# Design review: a helical minibinder against a NifU C-terminal domain

The target is the NIF system FeS cluster assembly NifU C-terminal domain-containing protein from Candidatus Babeliales, and the sequence used may be just one domain of it.

Target sequence: MGLVDNNQLLVQVRQELEQMQPYVQSHGGEIELVCVKDYNVVIRLKGACDTCPLSFYTVTFGLEQRLQKTINPAIRIIVED

Starting design: SSESLKKFAKEVKKHAKEVTKEDMKFMVEILKENGMAEEFLDLLENIEPDEEGEASEEDAKKLIALLREIINEQ

Modelled complex:
Amino acid sequence: MGLVDNNQLLVQVRQELEQMQPYVQSHGGEIELVCVKDYNVVIRLKGACDTCPLSFYTVTFGLEQRLQKTINPAIRIIVED
Amino acid sequence: SSESLKKFAKEVKKHAKEVTKEDMKFMVEILKENGMAEEFLDLLENIEPDEEGEASEEDAKKLIALLREIINEQ
Repeated sequence: MGLVDNNQLLVQVRQELEQMQPYVQSHGGEIELVCVKDYNVVIRLKGACDTCPLSFYTVTFGLEQRLQKTINPAIRIIVED
Repeated sequence: SSESLKKFAKEVKKHAKEVTKEDMKFMVEILKENGMAEEFLDLLENIEPDEEGEASEEDAKKLIALLREIINEQ
């Protein structure tokens, strides 16, 4: 269950995630978009991001900053366990 | 956003002993992209540990010095 509540917001979030994904993948990780609900962007981290705490914090910080600056400052990243 | 940077700085300082040079380069790239590199260094230098520092003051100082070196590279 990770369906989108807002098609416009989802499109914008997915576009920004896809731009960051090659950077994340070159670092050995991958970001999976689970859903977007209100301004909460739920993701799952895979690969090196999931197994290295500092990569995890760096990725989530970087993604949140990018989404807040390009889409909406109310956006928050939620990492699904 | 200032809260997010502070939280990030606290977590990095907490894990200072485990930070690799590759981690530092990755962090610096993201921080520079967002114009936050100097603010981040200031936070690392001035953050009062809320909890007992698991990493020693020496580990934190080494981390800060290396990050500053990477940030100042051409």

The 74-residue binder lies against a mostly helical surface. From its first helix, L5 and F8 rest on target F61, with F8 also reaching Y57 and T58, while binder S4 and E11 hydrogen bond to target E64 and Y57, respectively. Binder V12, H15 and the loop residue V19 gather around target L54.

On the second helix, binder F26 lies against target Y23, H27, T58 and V59. Binder M27 and I30 also meet target T58, and binder E33 forms a salt bridge with target R66. The third helix adds M36, against target F61.

All structures and outcomes here come from computational prediction, and none has been measured in an experiment. Substitutions always refer to the binder. Each variant is built on and compared with the template, meaning the best design so far, which is initially the starting design.

## Along the second helix

The variant D23E+V28I leaves the modelled interface about as good as before. Binder D23 only grazes target C52, L54 and S55, whereas the longer glutamate reaches S55 with a hydrogen bond. Position 28 has no consistent target contact as either valine or isoleucine. The added bond brings the pair no evident benefit, and neither substitution is kept.

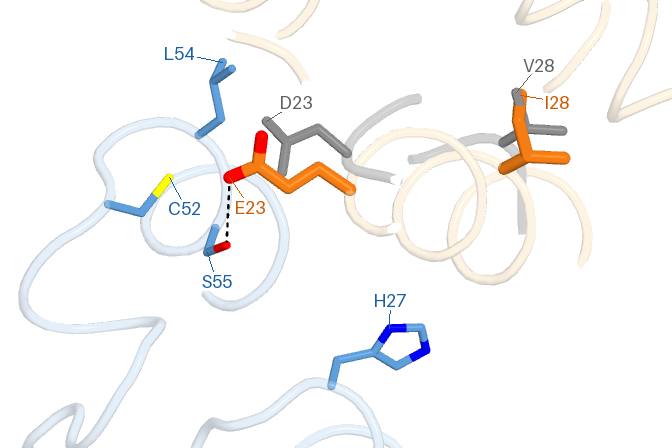
D23E+V28I near target H27, C52, L54 and S55, with old side chains in gray, new ones in orange and target residues in blue. The close-ups each come from a single predicted structure, whose polar contacts are dashed; the text goes by what most predictions agree on, which may be fewer bonds.

With E29I, the predicted effect is neutral. Both glutamate and isoleucine lie against target Y23, which suggests that this contact does not depend on the acidic group. The template keeps E29.

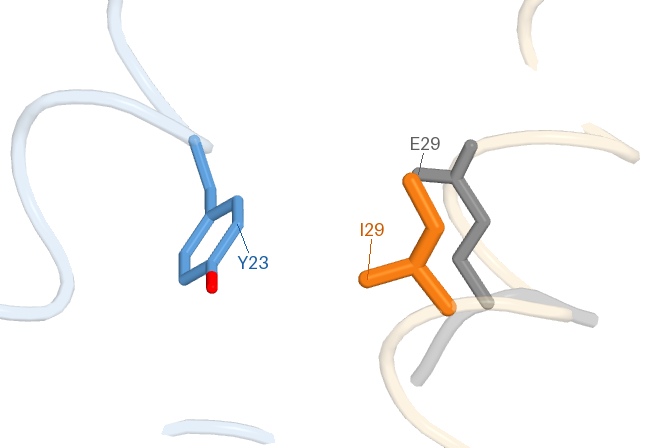
E29I beside target Y23.

F26M performs about as well as the template in silico. Methionine preserves the contacts with target Y23, H27 and T58 and trades V59 for S55, while binder E33 loses its salt bridge to target R66. A flexible, nonpolar side chain can apparently fill much of the ring's space, but it offers no advantage, so F26 stays.

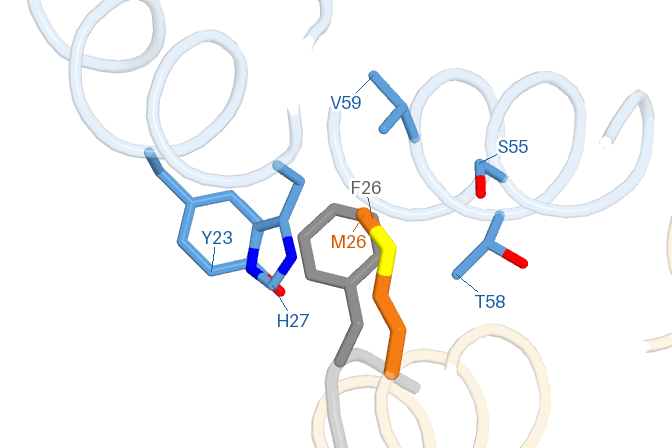
F26M among target Y23, H27, S55, T58 and V59.

For E18K+I30K, the predicted effect is negative. Beforehand, binder E18 in the first helix only brushes target L54, while I30 sits on target T58 and F61. The variant cannot be placed on the target with confidence, so its contacts are unknown. Putting a charge where isoleucine covers a largely nonpolar surface is a plausible cause, although the charge reversal at 18 may also contribute. Both are discarded.

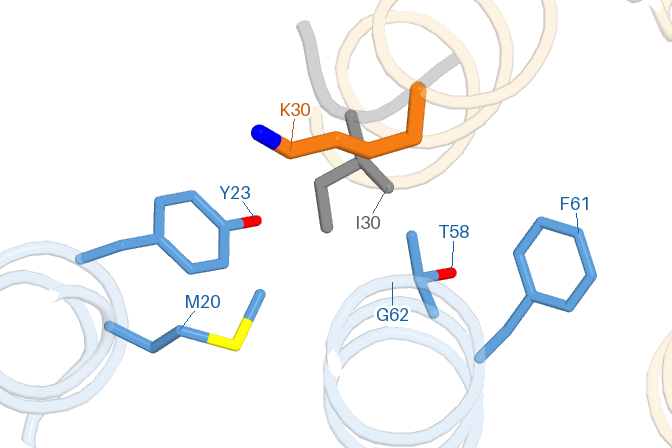
I30K with target M20, Y23, T58, F61 and G62.

E22L makes no appreciable difference to predicted affinity. Binder E22, in the second helix, is only just within reach of target H27, and leucine finds no lasting partner. Added hydrophobicity probably has nothing to cover here, and the template is unchanged.

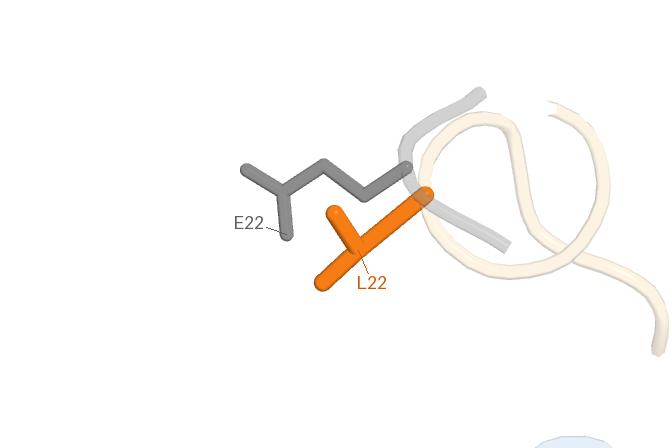
E22L, with no target residue close enough to be drawn.

## Around target Y57, T58 and F61

With L5A, the modelled interface improves. Alanine still touches target F61 from the first helix, as leucine does. Elsewhere, binder K7 comes to rest on target Y57 and binder E33 on target Y23, while binder F26 loses its contact with that tyrosine. The smaller side chain may let the helices settle a little differently, and alanine favors helical structure, but the contacts do not establish a cause. This variant becomes the template.

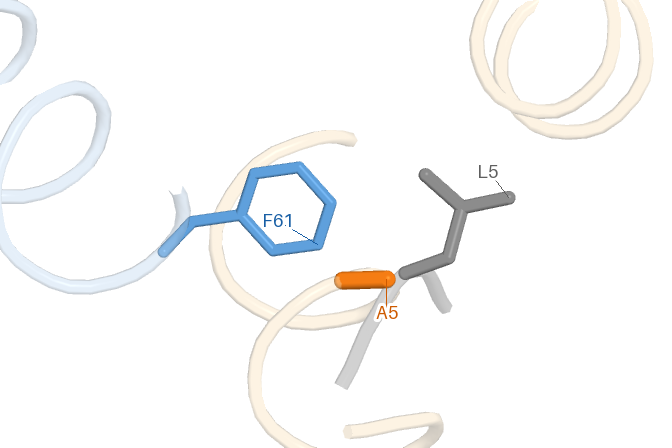
L5A against target F61.

F26Q+L31M underperforms in silico by a wide margin. In the template, binder F26 spans target V24, H27, S55, T58 and V59, and glutamine retains only T58. Binder L31 is marginally in touch with target F61, and methionine there has no stable contact. The newly acquired packing of binder K7 and E33 also disappears.

Glutamine is close in size to the tolerated methionine, so its polarity is a likely problem, though L31M cannot be cleared of blame. Neither is carried forward.

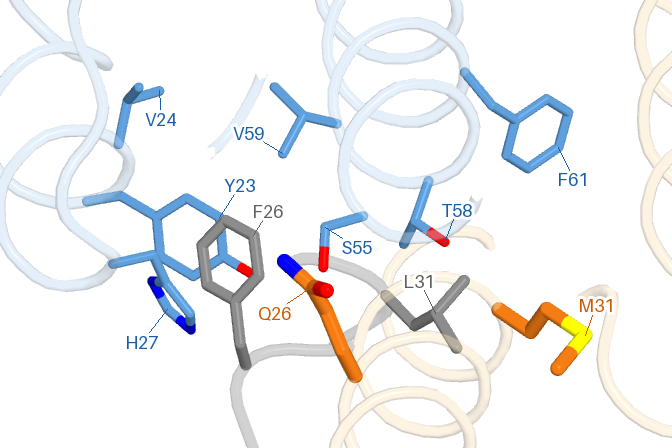
F26Q+L31M with target Y23, V24, H27, S55, T58, V59 and F61.

Predicted affinity falls steeply with F8V+V19P. In the template, binder F8 covers target Y57, T58 and F61, and binder V19 leans on target L54. No reliable bound arrangement emerges for the variant. Valine removes much of the bulk at position 8, and proline restricts the loop backbone, so either or both could be responsible. The template stands.

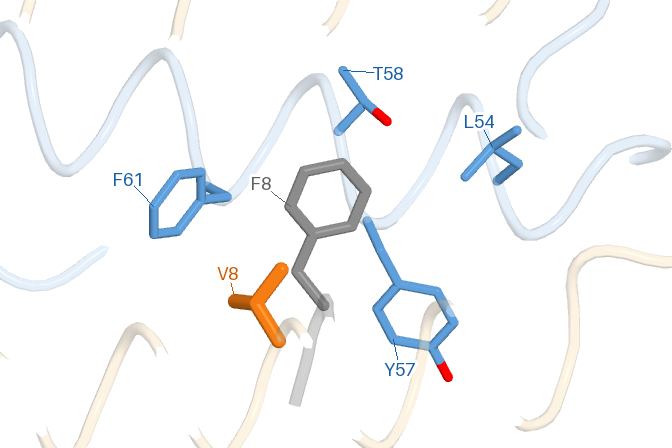
F8V near target L54, Y57, T58 and F61.

## Contacts with the target's tyrosines

The variant K7R+E33N leaves the modelled interaction essentially unchanged. Arginine at 7 gives up the lysine's contact with target Y57. Asparagine at 33 still lies on target Y23 and hydrogen bonds to it, and it replaces the salt bridge to target R66 with a hydrogen bond. Unless the substitutions offset each other, neither the lysine contact nor the charge pairing matters much. The pair is not adopted.

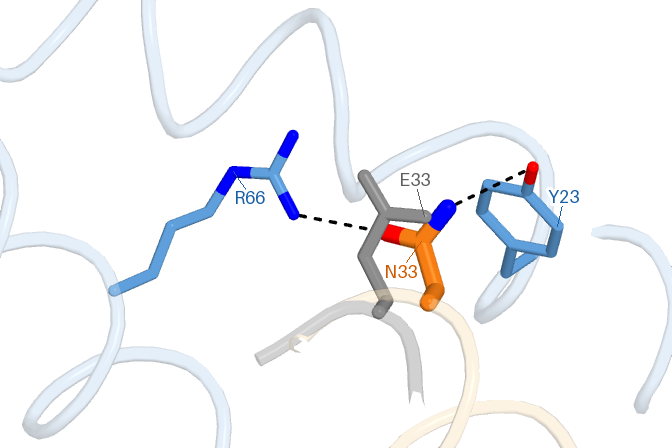
E33N beside target Y23 and R66.

For F8Y, the predicted effect is negligible. Tyrosine keeps the ring contacts with target Y57, T58 and F61 and adds a hydrogen bond to T58. Meanwhile, binder K7 loses target Y57 and binder M27 loses target T58. The site seems to accept either aromatic side chain, with the hydroxyl's gain perhaps balanced by those losses. F8 is retained.

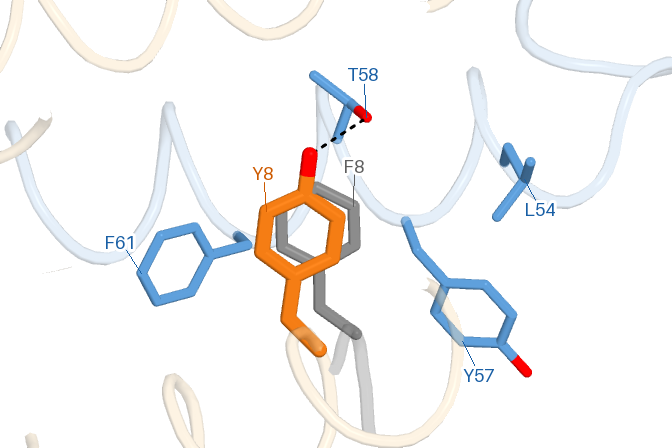
F8Y with target L54, Y57, T58 and F61.

The modelled interaction gets stronger with E11A+E33W. Alanine at 11 continues to touch target Y57. At 33, tryptophan gives up the glutamate's hydrogen bond to target Y23 and salt bridge to R66. It instead spreads across target Q19, M20, Y23 and R66, with a backbone hydrogen bond to R66. Binder F26 also regains target Y23.

The broad indole ring is well suited to covering methionine, tyrosine and the aliphatic stem of arginine. That is a reasonable explanation, but this variant alone cannot divide the credit between the substitutions. Both enter the template.

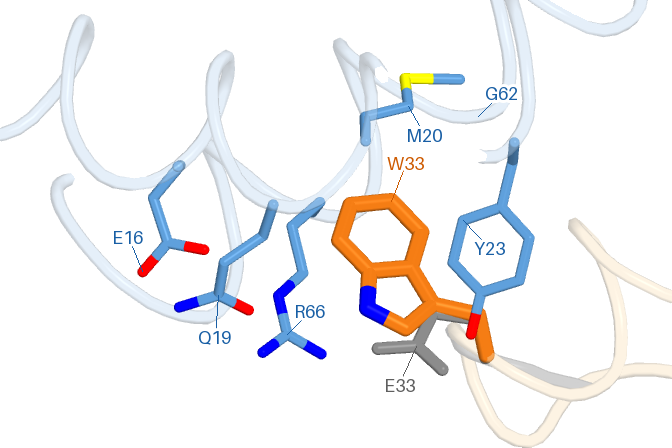
E33W among target E16, Q19, M20, Y23, G62 and R66.

E29K neither raises nor lowers predicted affinity noticeably. Lysine loses the glutamate's contact with target Y23 and merely skims target S26. Since acidic, nonpolar and basic residues all fare similarly at 29, the position probably contributes little. E29 remains.

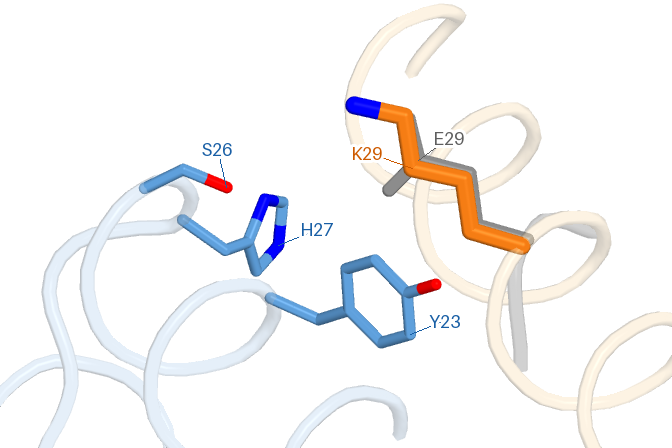
E29K near target Y23, S26 and H27.

## The faces of the first and second helices

With F26K, the modelled interface deteriorates sharply. Binder F26 now contacts target Y23, V24, H27, S55, T58 and V59, of which lysine keeps only H27. Binder W33 loses its backbone hydrogen bond to target R66, and new packing of binder L31 on target F61 does not make up the difference.

This single substitution shows that position 26 matters in its own right. Together with the methionine and glutamine variants, it suggests that the site needs nonpolar bulk, though not necessarily a ring. The template keeps F26.

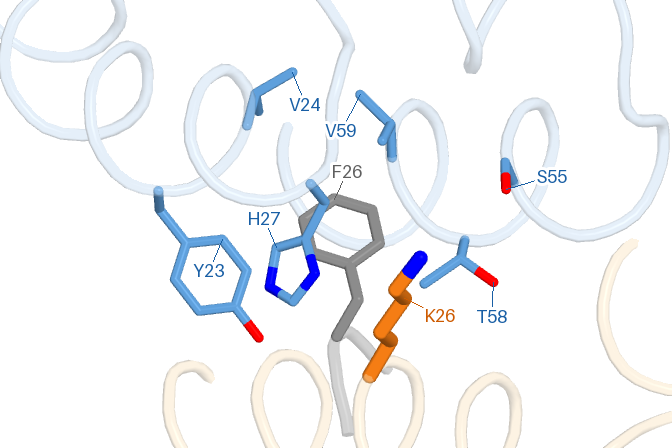
F26K among target Y23, V24, H27, S55, T58 and V59.

M27I+W33E has a strongly negative predicted effect. Isoleucine at 27 barely maintains the methionine's contact with target T58. Glutamate at 33 forms a salt bridge to target R66 and a backbone hydrogen bond to K69, but the tryptophan's broad packing is gone.

The binder also shifts. Its A5 leaves target F61, and its F26 leaves target V24 and H27 for M20. New contacts from binder D23 to target Y23 and from binder I30 to target F61 do not compensate. Either substitution could drive this rearrangement, and both are dropped.

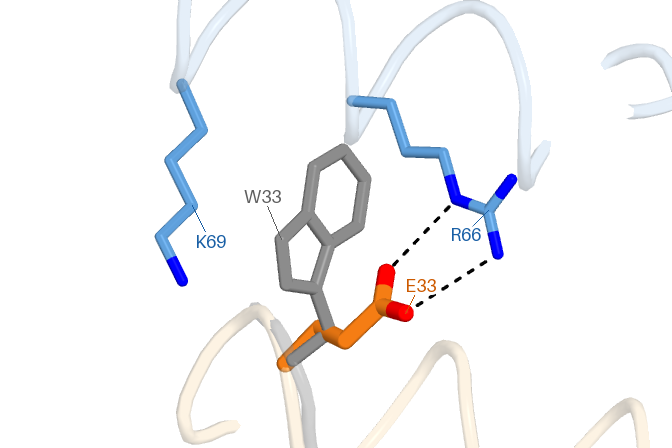
W33E near target R66 and K69, with the old binder laid onto the new pose.

F8I makes the modelled interaction much weaker. Isoleucine still reaches target Y57 and F61 but no longer T58. Both phenylalanine and tyrosine span this patch, whereas the isoleucine and valine variants fare badly. The likely requirement is the size and flat shape of an aromatic ring, which a shorter, branched side chain cannot supply. F8 stays in place.

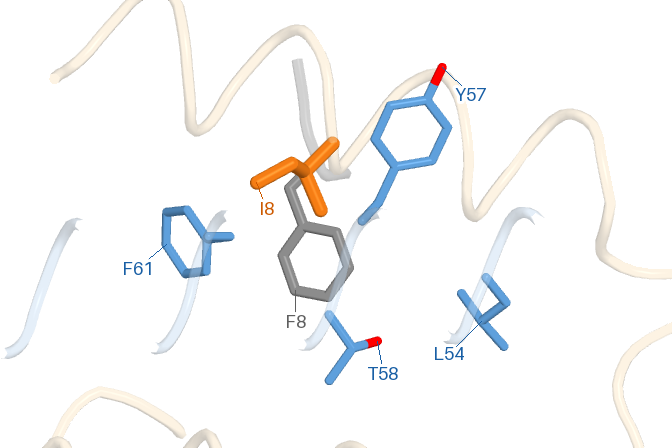
F8I with target L54, Y57, T58 and F61.

## The loop and the far end of the second helix

V19A outperforms the template in silico. Valine in the loop rests on target L54, while alanine hardly reaches it, and binder D23 gains a hydrogen bond to target S55. A smaller residue may give the loop and the start of the second helix room to settle. The hydrogen bond alone is a doubtful explanation, because the D23E variant makes a similar one without benefit. V19A joins the template.

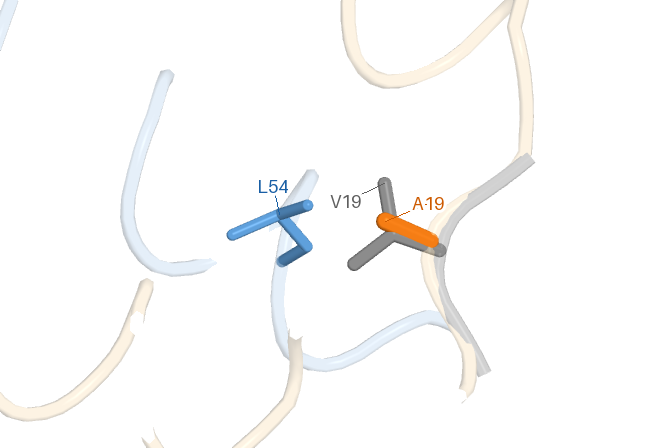
V19A beside target L54.

With W33E alone, predicted affinity falls. Glutamate restores the salt bridge to target R66 and the hydrogen bond to Y23, and it still lies on that tyrosine, but it leaves target Q19 and M20 uncovered. Binder F26 also loses target S55, binder I30 loses target Y23, and binder N34 loses its hydrogen bond to the backbone of target G62.

This reversal isolates the tryptophan's contribution and suggests that its packing is worth more than the charge pair. The separate value of E11A remains unknown. The loss is smaller than with M27I+W33E, hinting that M27I adds harm, although the templates differ. W33 is kept.

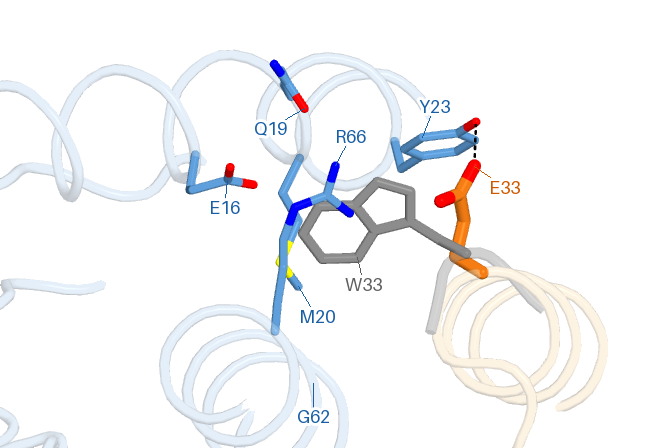
W33E among target E16, Q19, M20, Y23, G62 and R66.

## The complete interface

The best design overall carries L5A+E11A+V19A+E33W. It far outperforms the starting design in silico, and its interface is predicted with confidence.

Final design: SSESAKKFAKAVKKHAKEATKEDMKFMVEILKWNGMAEEFLDLLENIEPDEEGEASEEDAKKLIALLREIINEQ

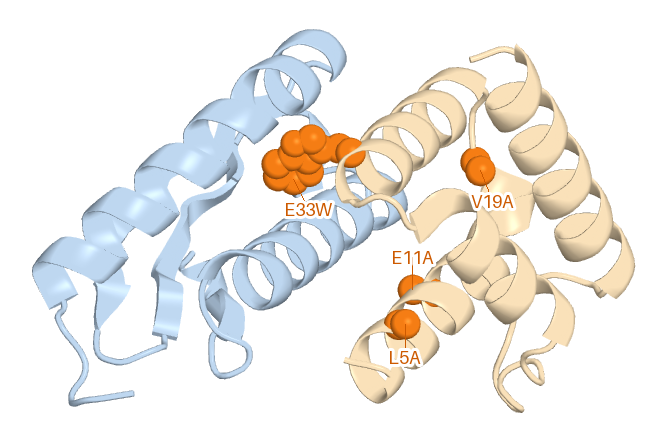
The whole final complex, with the target in pale blue, the binder in pale orange and the side chains that differ from the start as orange spheres.

The predictions favor a binder carried by large, mostly nonpolar side chains at positions 8, 26 and 33. Position 8 calls for phenylalanine or tyrosine across target Y57, T58 and F61. Position 26 needs phenylalanine or methionine between target Y23, H27 and T58. Position 33 does best with tryptophan over target Q19, M20, Y23 and R66. Binder M27 and I30 support these by covering target T58 and are worth keeping, though each is altered only in a paired variant.

Around those positions, the models prefer alanine at 5 and 19 and accept it at 11, while the substitutions at 22, 28 and 29 offer no gain. They argue against small, branched residues at 8 and charged or polar ones at 26 and, less certainly, against lysine at 30 and proline at 19. Above all, they disfavor trading broad packing on this target for a hydrogen bond or salt bridge.